Antibody Fv variants against an ArnR1-like winged helix-turn-helix protein

The surface covered by this antibody Fv was made of helices and their adjoining loops, with small and nonpolar side chains lying among positively charged ones. It belonged to an ArnR1-like winged helix-turn-helix domain-containing protein from the TACK group, and the sequence used may represent one domain of it. All structures and binding effects described here came from computation, with nothing measured.

Target sequence: MNEESKIRRLLIALAGASGPVTVDYILLHSKLDNPQEFLEILEKRGLVKKIICSEWSPCMNPRYQLTSVEKVYEILAGNLSIKDLEKQSQV

Starting design: VH: EVKLVESEGGLVQPGSSMKFSCTASGFPFQLFLLAWVRQVPGKGLEWVANIWQIDNDTDYLDSLKSRFIISRDNAKNILYLQMSSLKSEDTATYYCARFEFEPEGHYWGQGTTLTVSS VL: DIVMTQSQKFMSTSVGDRVSVTCKASQNIQNTVAWYQQKPGQSPKALIYSASYRYSGVPDRFTGSGSGTDFTLTINNVQSEDLAYFCQQYRTGHLTFGGGTKLEIK

HC and LC mark the binder's heavy and light chains, each numbered sequentially rather than by an antibody scheme, and residues without either label belong to the target. In the starting model, HC CDR-H1 lay against Ala15, Gly16, His29 and Tyr73. CDR-H2 covered Ile12, Leu28 and His29 and formed salt bridges with Arg9 and Lys31, while CDR-H3 ran from the Ser18 loop to Tyr25 and Leu28. The LC reached Leu28, Cys59, Met60 and Arg63. A script chose the changes, and each variant was built on the best design so far and compared with it.

With HC p.Phe101Ile in CDR-H3, the ranking stayed about the same. HC Phe101 had rested against Leu28, whereas isoleucine made no consistent contact with the target, and HC Glu104 also came away from Ser18. The ring's contact therefore seemed dispensable in this setting, perhaps because HC Trp52 and LC Tyr90 also covered Leu28. The change was not kept.

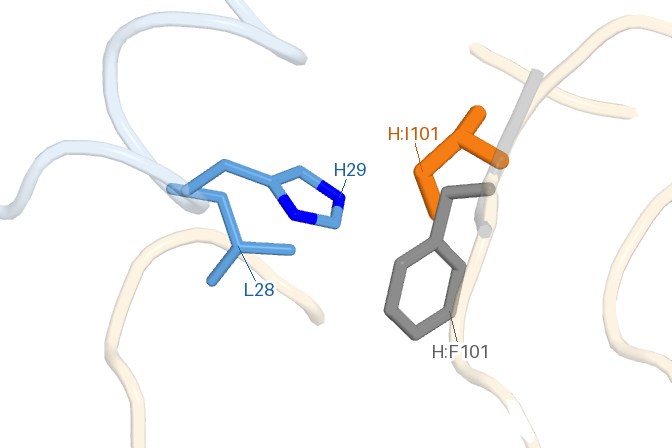
HC p.Phe101Ile is shown near Leu28 and His29, with the old side chain gray, the new one orange and target residues blue. These views use one predicted model apiece and draw its polar contacts as dashes; a bond that most other predictions lack is treated as absent in the text.

The combination HC p.Leu31Met + HC p.Asp59Pro + LC p.Ser50Gly + LC p.Thr92Ser ranked far worse. HC Leu31 had packed against Ala15 and Tyr73, and HC Asp59 had paired with Lys31, while the two LC residues only grazed Met60 and Leu28. The variant could not be placed reliably on the target. Proline removes the charge needed for a salt bridge and restricts the backbone, making it a plausible culprit, but no change was tested separately and the set was dropped.

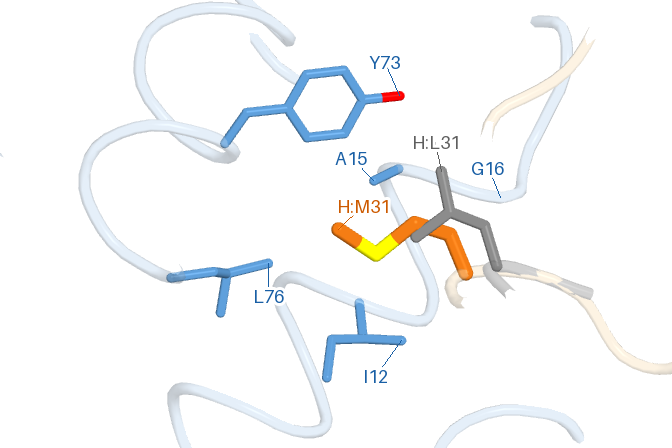
HC p.Leu31Met is shown with Ile12, Ala15, Gly16, Tyr73 and Leu76.

HC p.Leu33Asn, in CDR-H1, made the modelled interface deteriorate. Leucine had packed against His29, and asparagine hydrogen-bonded to that residue instead, while HC Glu104 lost its contact with Ser18. A polar group gives up bonds to water when it enters an interface, so the new hydrogen bond probably did not repay the loss of nonpolar packing. Leucine stayed.

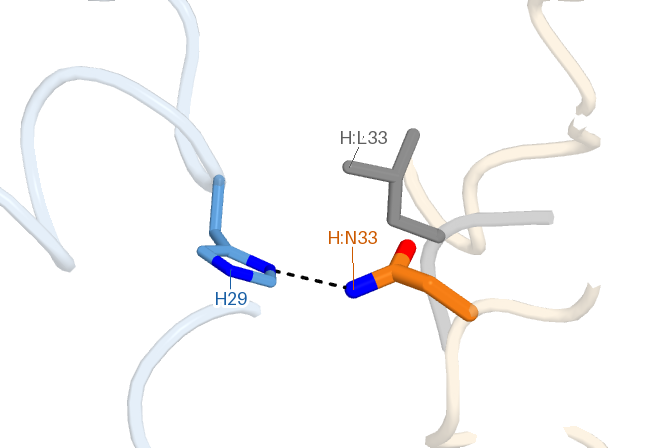
HC p.Leu33Asn is shown beside His29.

HC p.Glu104Gln left the ranking essentially unchanged. The CDR-H3 glutamate had lain against Ser18, which the glutamine only brushed, and HC Glu102 lost its packing on Val21. Since glutamine is a neutral counterpart of similar size, the charge at this position appeared to matter little. The starting design remained the best so far.

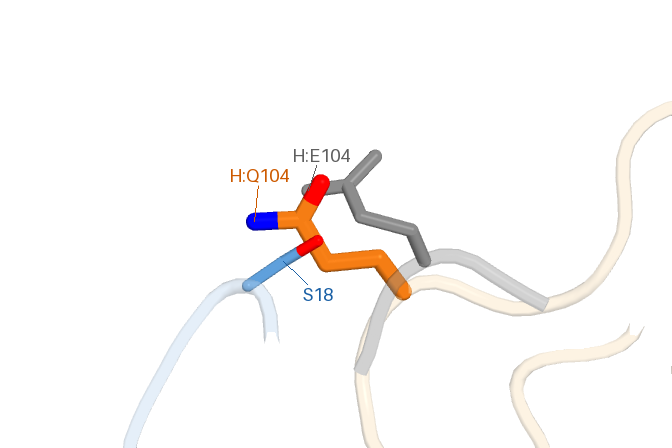
HC p.Glu104Gln is shown beside Ser18.

The modelled interface improved with HC p.Trp52Tyr in CDR-H2. Tryptophan had spanned Leu28, His29 and Lys31, whereas tyrosine packed only against Lys31. HC Asp57 also came to lie against Lys31, and LC Tyr49 lost its hydrogen bond to Arg63. The smaller ring may have let the acidic loop settle around the lysine while still offering a flat face to its hydrocarbon stem. This variant became the best design so far.

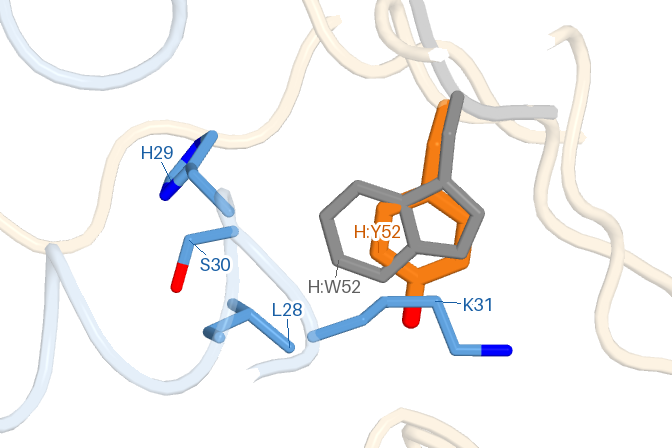
HC p.Trp52Tyr is shown with Leu28, His29, Ser30 and Lys31.

Tried on this new background, HC p.Leu33Asn ranked far worse. HC Leu33 had by then been packing against both Leu28 and His29, and with asparagine no dependable binding arrangement emerged. The penalty was larger than before, possibly because the leucine had taken over some of the nonpolar cover once supplied by HC Trp52. The change was again discarded.

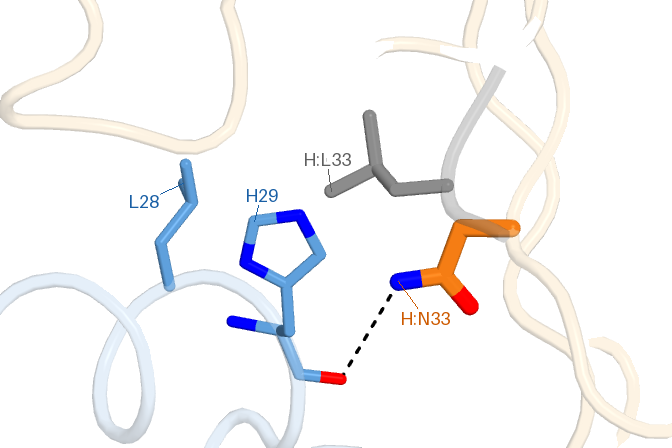
HC p.Leu33Asn is shown with Leu28 and His29.

Shortening a CDR-H3 acid by HC p.Glu102Asp gave a design that ranked worse. In the best design so far, the glutamate packed against Val21 and Tyr25, hydrogen-bonded to the backbone and side chain of Thr22, and formed a salt bridge with Arg63. Aspartate retained only the Tyr25 contact, apparently being too short to reach the polar partners. A new bond from the HC Thr58 backbone to Lys31 did not make up the difference, and glutamate was retained.

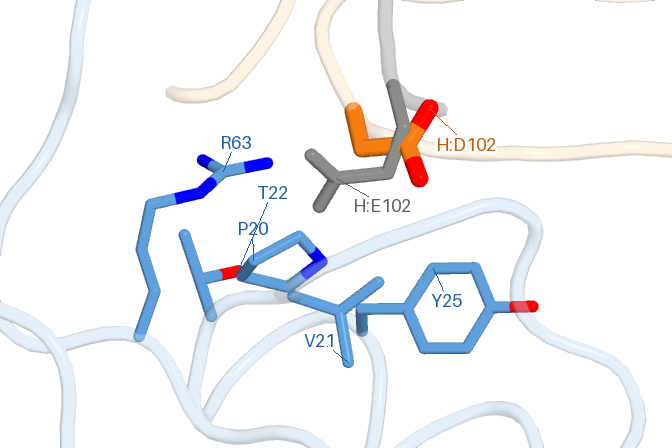
HC p.Glu102Asp is shown with Pro20, Val21, Thr22, Tyr25 and Arg63.

HC p.Leu33Lys caused a large deterioration in the modelled interface. Where leucine had covered Leu28 and His29, lysine left the complex without a trustworthy model. Its charge would be costly to bury there, and the nearby Lys31 might have added repulsion. Together with the asparagine results, this pointed to a need for a nonpolar side chain, and leucine stayed in place.

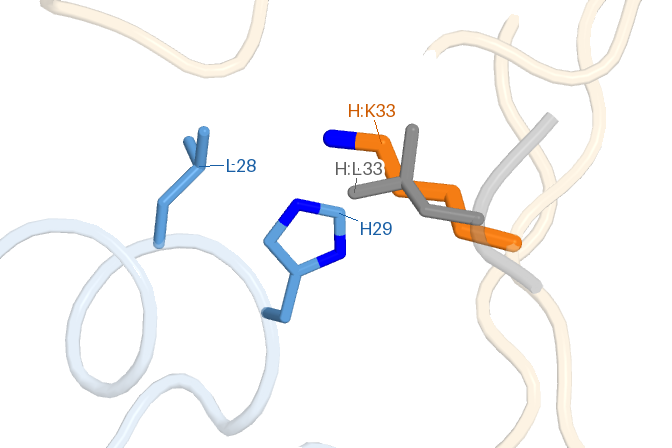
HC p.Leu33Lys is shown with Leu28 and His29.

The variant carrying HC p.Gln53Ser in CDR-H2 ranked worse. Glutamine had packed against Ile12, which serine scarcely reached, although HC Ile54 gained a contact with Ser30. Glutamine has a polar tip, but its methylene groups can cover a hydrophobic neighbour, and that length was probably what serine lacked. The change was not carried forward.

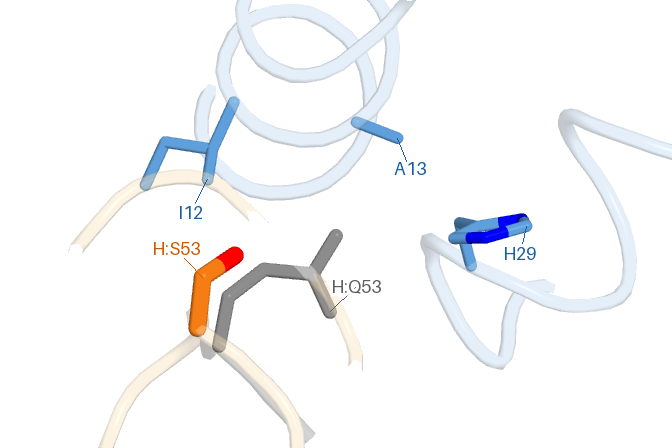
HC p.Gln53Ser is shown with Ile12, Ala13 and His29.

HC p.Glu102Gly made no clear difference to the ranking. Glycine gave up the glutamate's contacts with Val21, Thr22 and Arg63 and only skimmed Tyr25, so the contacts alone did not explain the result. One reading is that glutamate's bonds roughly repaid the cost of bringing a charge into the interface, that aspartate paid the cost without the bonds, and that glycine had neither cost nor bonds. Glutamate was kept.

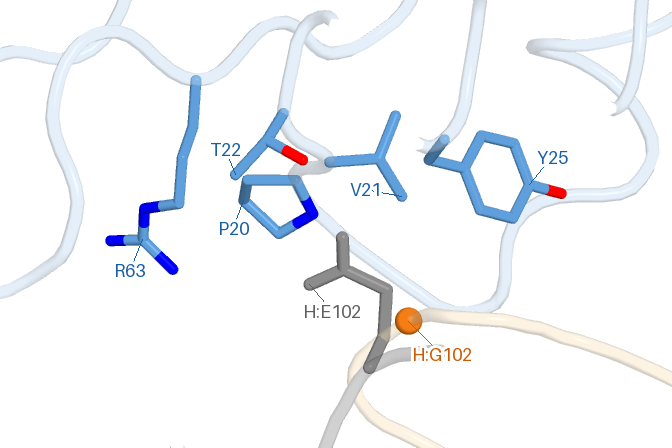
HC p.Glu102Gly is shown with Pro20, Val21, Thr22, Tyr25 and Arg63.

With HC p.Glu100Ser, also in CDR-H3, the design ranked better. This glutamate had hydrogen-bonded to Ser18 at the start but by now only grazed Gly16 and Ser18, and serine sat just as lightly near Tyr25 and His29. The larger shifts were elsewhere: HC Leu31 gained packing on Gly16, and HC Glu102 moved its hydrogen bonds from Thr22 to the backbone and side chain of Ser18. Removing a bulky, poorly paired acid may have let these neighbours fit more closely. The serine joined HC Tyr52 in the best design so far.

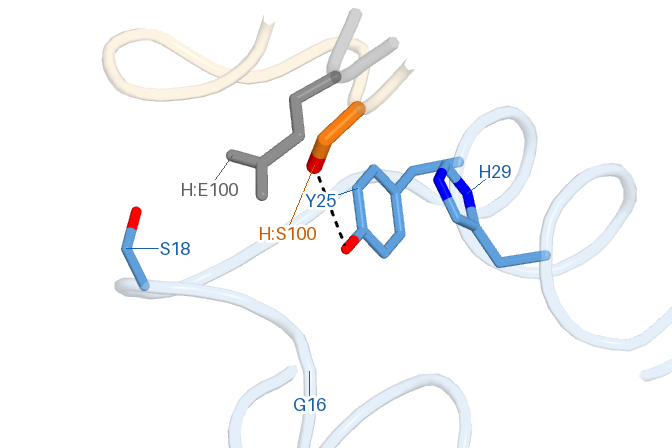
HC p.Glu100Ser is shown with Gly16, Ser18, Tyr25 and His29.

For HC p.Asp59Glu + HC p.Ser100Thr + HC p.Phe101Leu + LC p.Tyr49Gln, the modelled interface deteriorated sharply. Beforehand, HC Asp59 had paired with Lys31, HC Ser100 had lightly touched Tyr25 and His29, and HC Phe101 had packed against Leu28, while the framework residue LC Tyr49 had no regular target contact. No convincing complex was predicted afterwards. The HC changes were chemically mild, but small shifts in length and branching can add up. The cause could not be assigned, and none of the changes was kept.

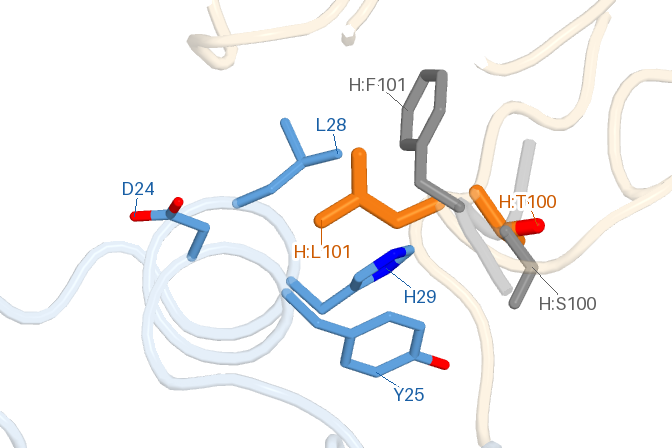
HC p.Phe101Leu + HC p.Ser100Thr are shown with Asp24, Tyr25, Leu28 and His29.

HC p.Tyr52Asn ranked far worse. Tyrosine had packed against Lys31, and with asparagine the position of the Fv on the target became uncertain. Since both tryptophan and tyrosine had supported a modelled complex, the site seemed to need an aromatic surface that a small amide could not provide. Tyrosine remained.

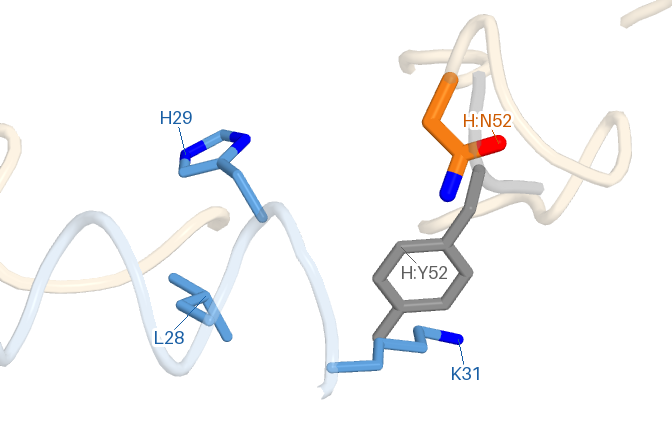
HC p.Tyr52Asn is shown with Leu28, His29 and Lys31.

Combining HC p.Leu31Ser + HC p.Tyr52Trp + HC p.Glu102Tyr + LC p.Tyr53Leu produced a much poorer modelled interface. HC Leu31 had covered Ala15, Gly16 and Tyr73, and HC Tyr52 had lain against Lys31. HC Glu102 had packed along Ala17, Ser18 and Tyr25 while bonding to Ser18, and LC Tyr53 had packed against Met60 and bonded to its backbone. The variant yielded no reliable pose to compare with these. It reversed an earlier gain and altered several other contacts at once, so no single change could be blamed, and all were dropped.

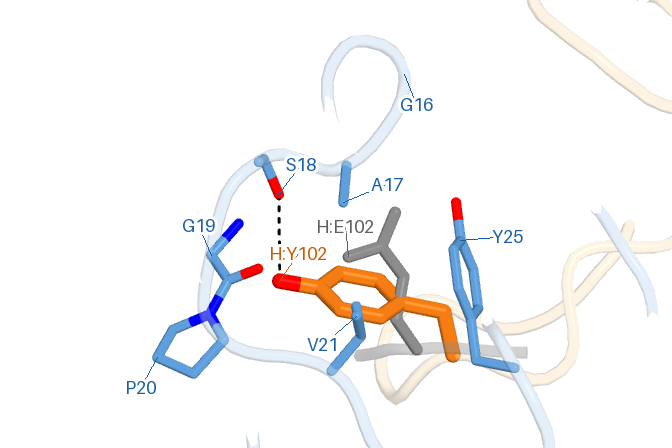
HC p.Glu102Tyr is shown with Gly16, Ala17, Ser18, Gly19, Pro20, Val21 and Tyr25.

For HC p.Ile54Asp + HC p.Phe99Leu + HC p.Phe101Tyr + HC p.Glu104Asp, the modelled interface improved. HC Ile54 had packed against Arg9 and Ile12, and the aspartate instead formed a salt bridge with Arg8. HC Phe99 had bonded to His29 through its backbone, whereas leucine made only slight contact there. HC Tyr101 kept the packing on Leu28, and HC Asp104 loosened the contact with Ser18. Another acid facing the arginines was an attractive explanation, but no variant isolated it. All four changes were carried forward.

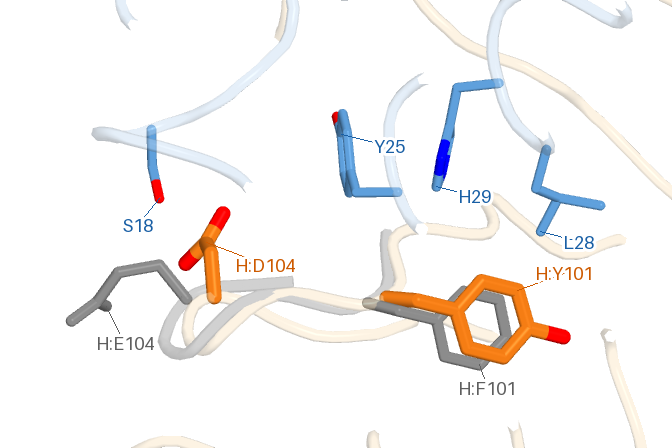
HC p.Phe101Tyr + HC p.Glu104Asp are shown with Ser18, Tyr25, Leu28 and His29.

The set HC p.Leu31Tyr + HC p.Phe32Leu + HC p.Ser100Arg + LC p.Asn31Gln ranked far worse. HC Leu31 had fitted against Ala15, Gly16 and Tyr73, and HC Phe32 against Gly16. HC Ser100 had been marginally in touch with Tyr25 and His29, as had LC Asn31 with Asp24 and Met60. The altered Fv could not be positioned with confidence. Tyrosine and arginine may have crowded places suited to smaller residues, though their effects could not be separated from the rest, and the set was discarded.

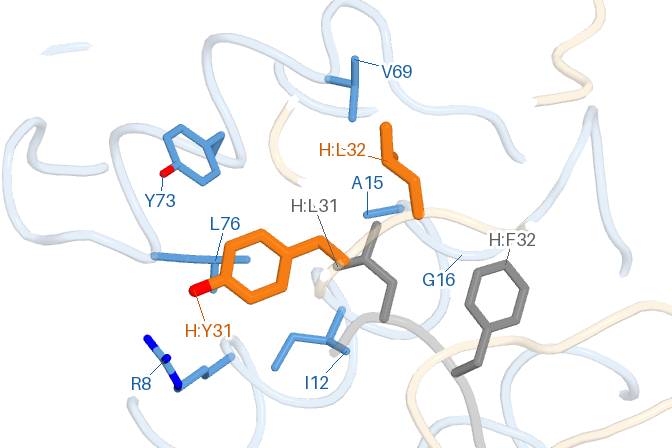
HC p.Leu31Tyr + HC p.Phe32Leu are shown with Arg8, Ile12, Ala15, Gly16, Val69, Tyr73 and Leu76.

The best design overall carried HC p.Trp52Tyr + HC p.Ile54Asp + HC p.Phe99Leu + HC p.Glu100Ser + HC p.Phe101Tyr + HC p.Glu104Asp, with the LC unchanged. It ranked far better than the starting design, and its interface was predicted with moderate confidence.

Final design: VH: EVKLVESEGGLVQPGSSMKFSCTASGFPFQLFLLAWVRQVPGKGLEWVANIYQDDNDTDYLDSLKSRFIISRDNAKNILYLQMSSLKSEDTATYYCARLSYEPDGHYWGQGTTLTVSS VL: DIVMTQSQKFMSTSVGDRVSVTCKASQNIQNTVAWYQQKPGQSPKALIYSASYRYSGVPDRFTGSGSGTDFTLTINNVQSEDLAYFCQQYRTGHLTFGGGTKLEIK

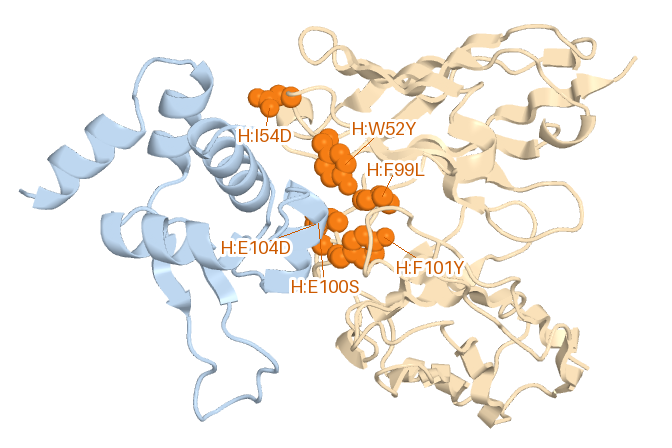
The whole final complex is shown with the target pale blue, the binder pale orange and the side chains that differ from the start as orange spheres.

Overall, the predictions favored nonpolar cover over Leu28 and His29, with acids alongside to meet the target's basic residues. The clearest preferences were leucine at HC 33, tyrosine at HC 52 against His29 and Lys31, glutamine's reach at HC 53 over Ile12, and a small serine at HC 100. In the final model, HC Asp54 paired with Arg8, HC Asp55 with Arg9, HC Asp57 with Arg9 and Lys31, and HC Asp59 with Lys31, although the individual value of these pairs was untested. HC Leu31 and HC Phe32 covered the patch around Gly16 and were altered only in combinations, all of which ranked far worse. HC 101 and HC 104 appeared more tolerant, and HC 102 accepted glutamate or glycine. The predictions argued against asparagine or lysine at HC 33, losing the ring at HC 52, shortening HC 53 to serine, and placing at HC 102 an acid too short to reach its partners.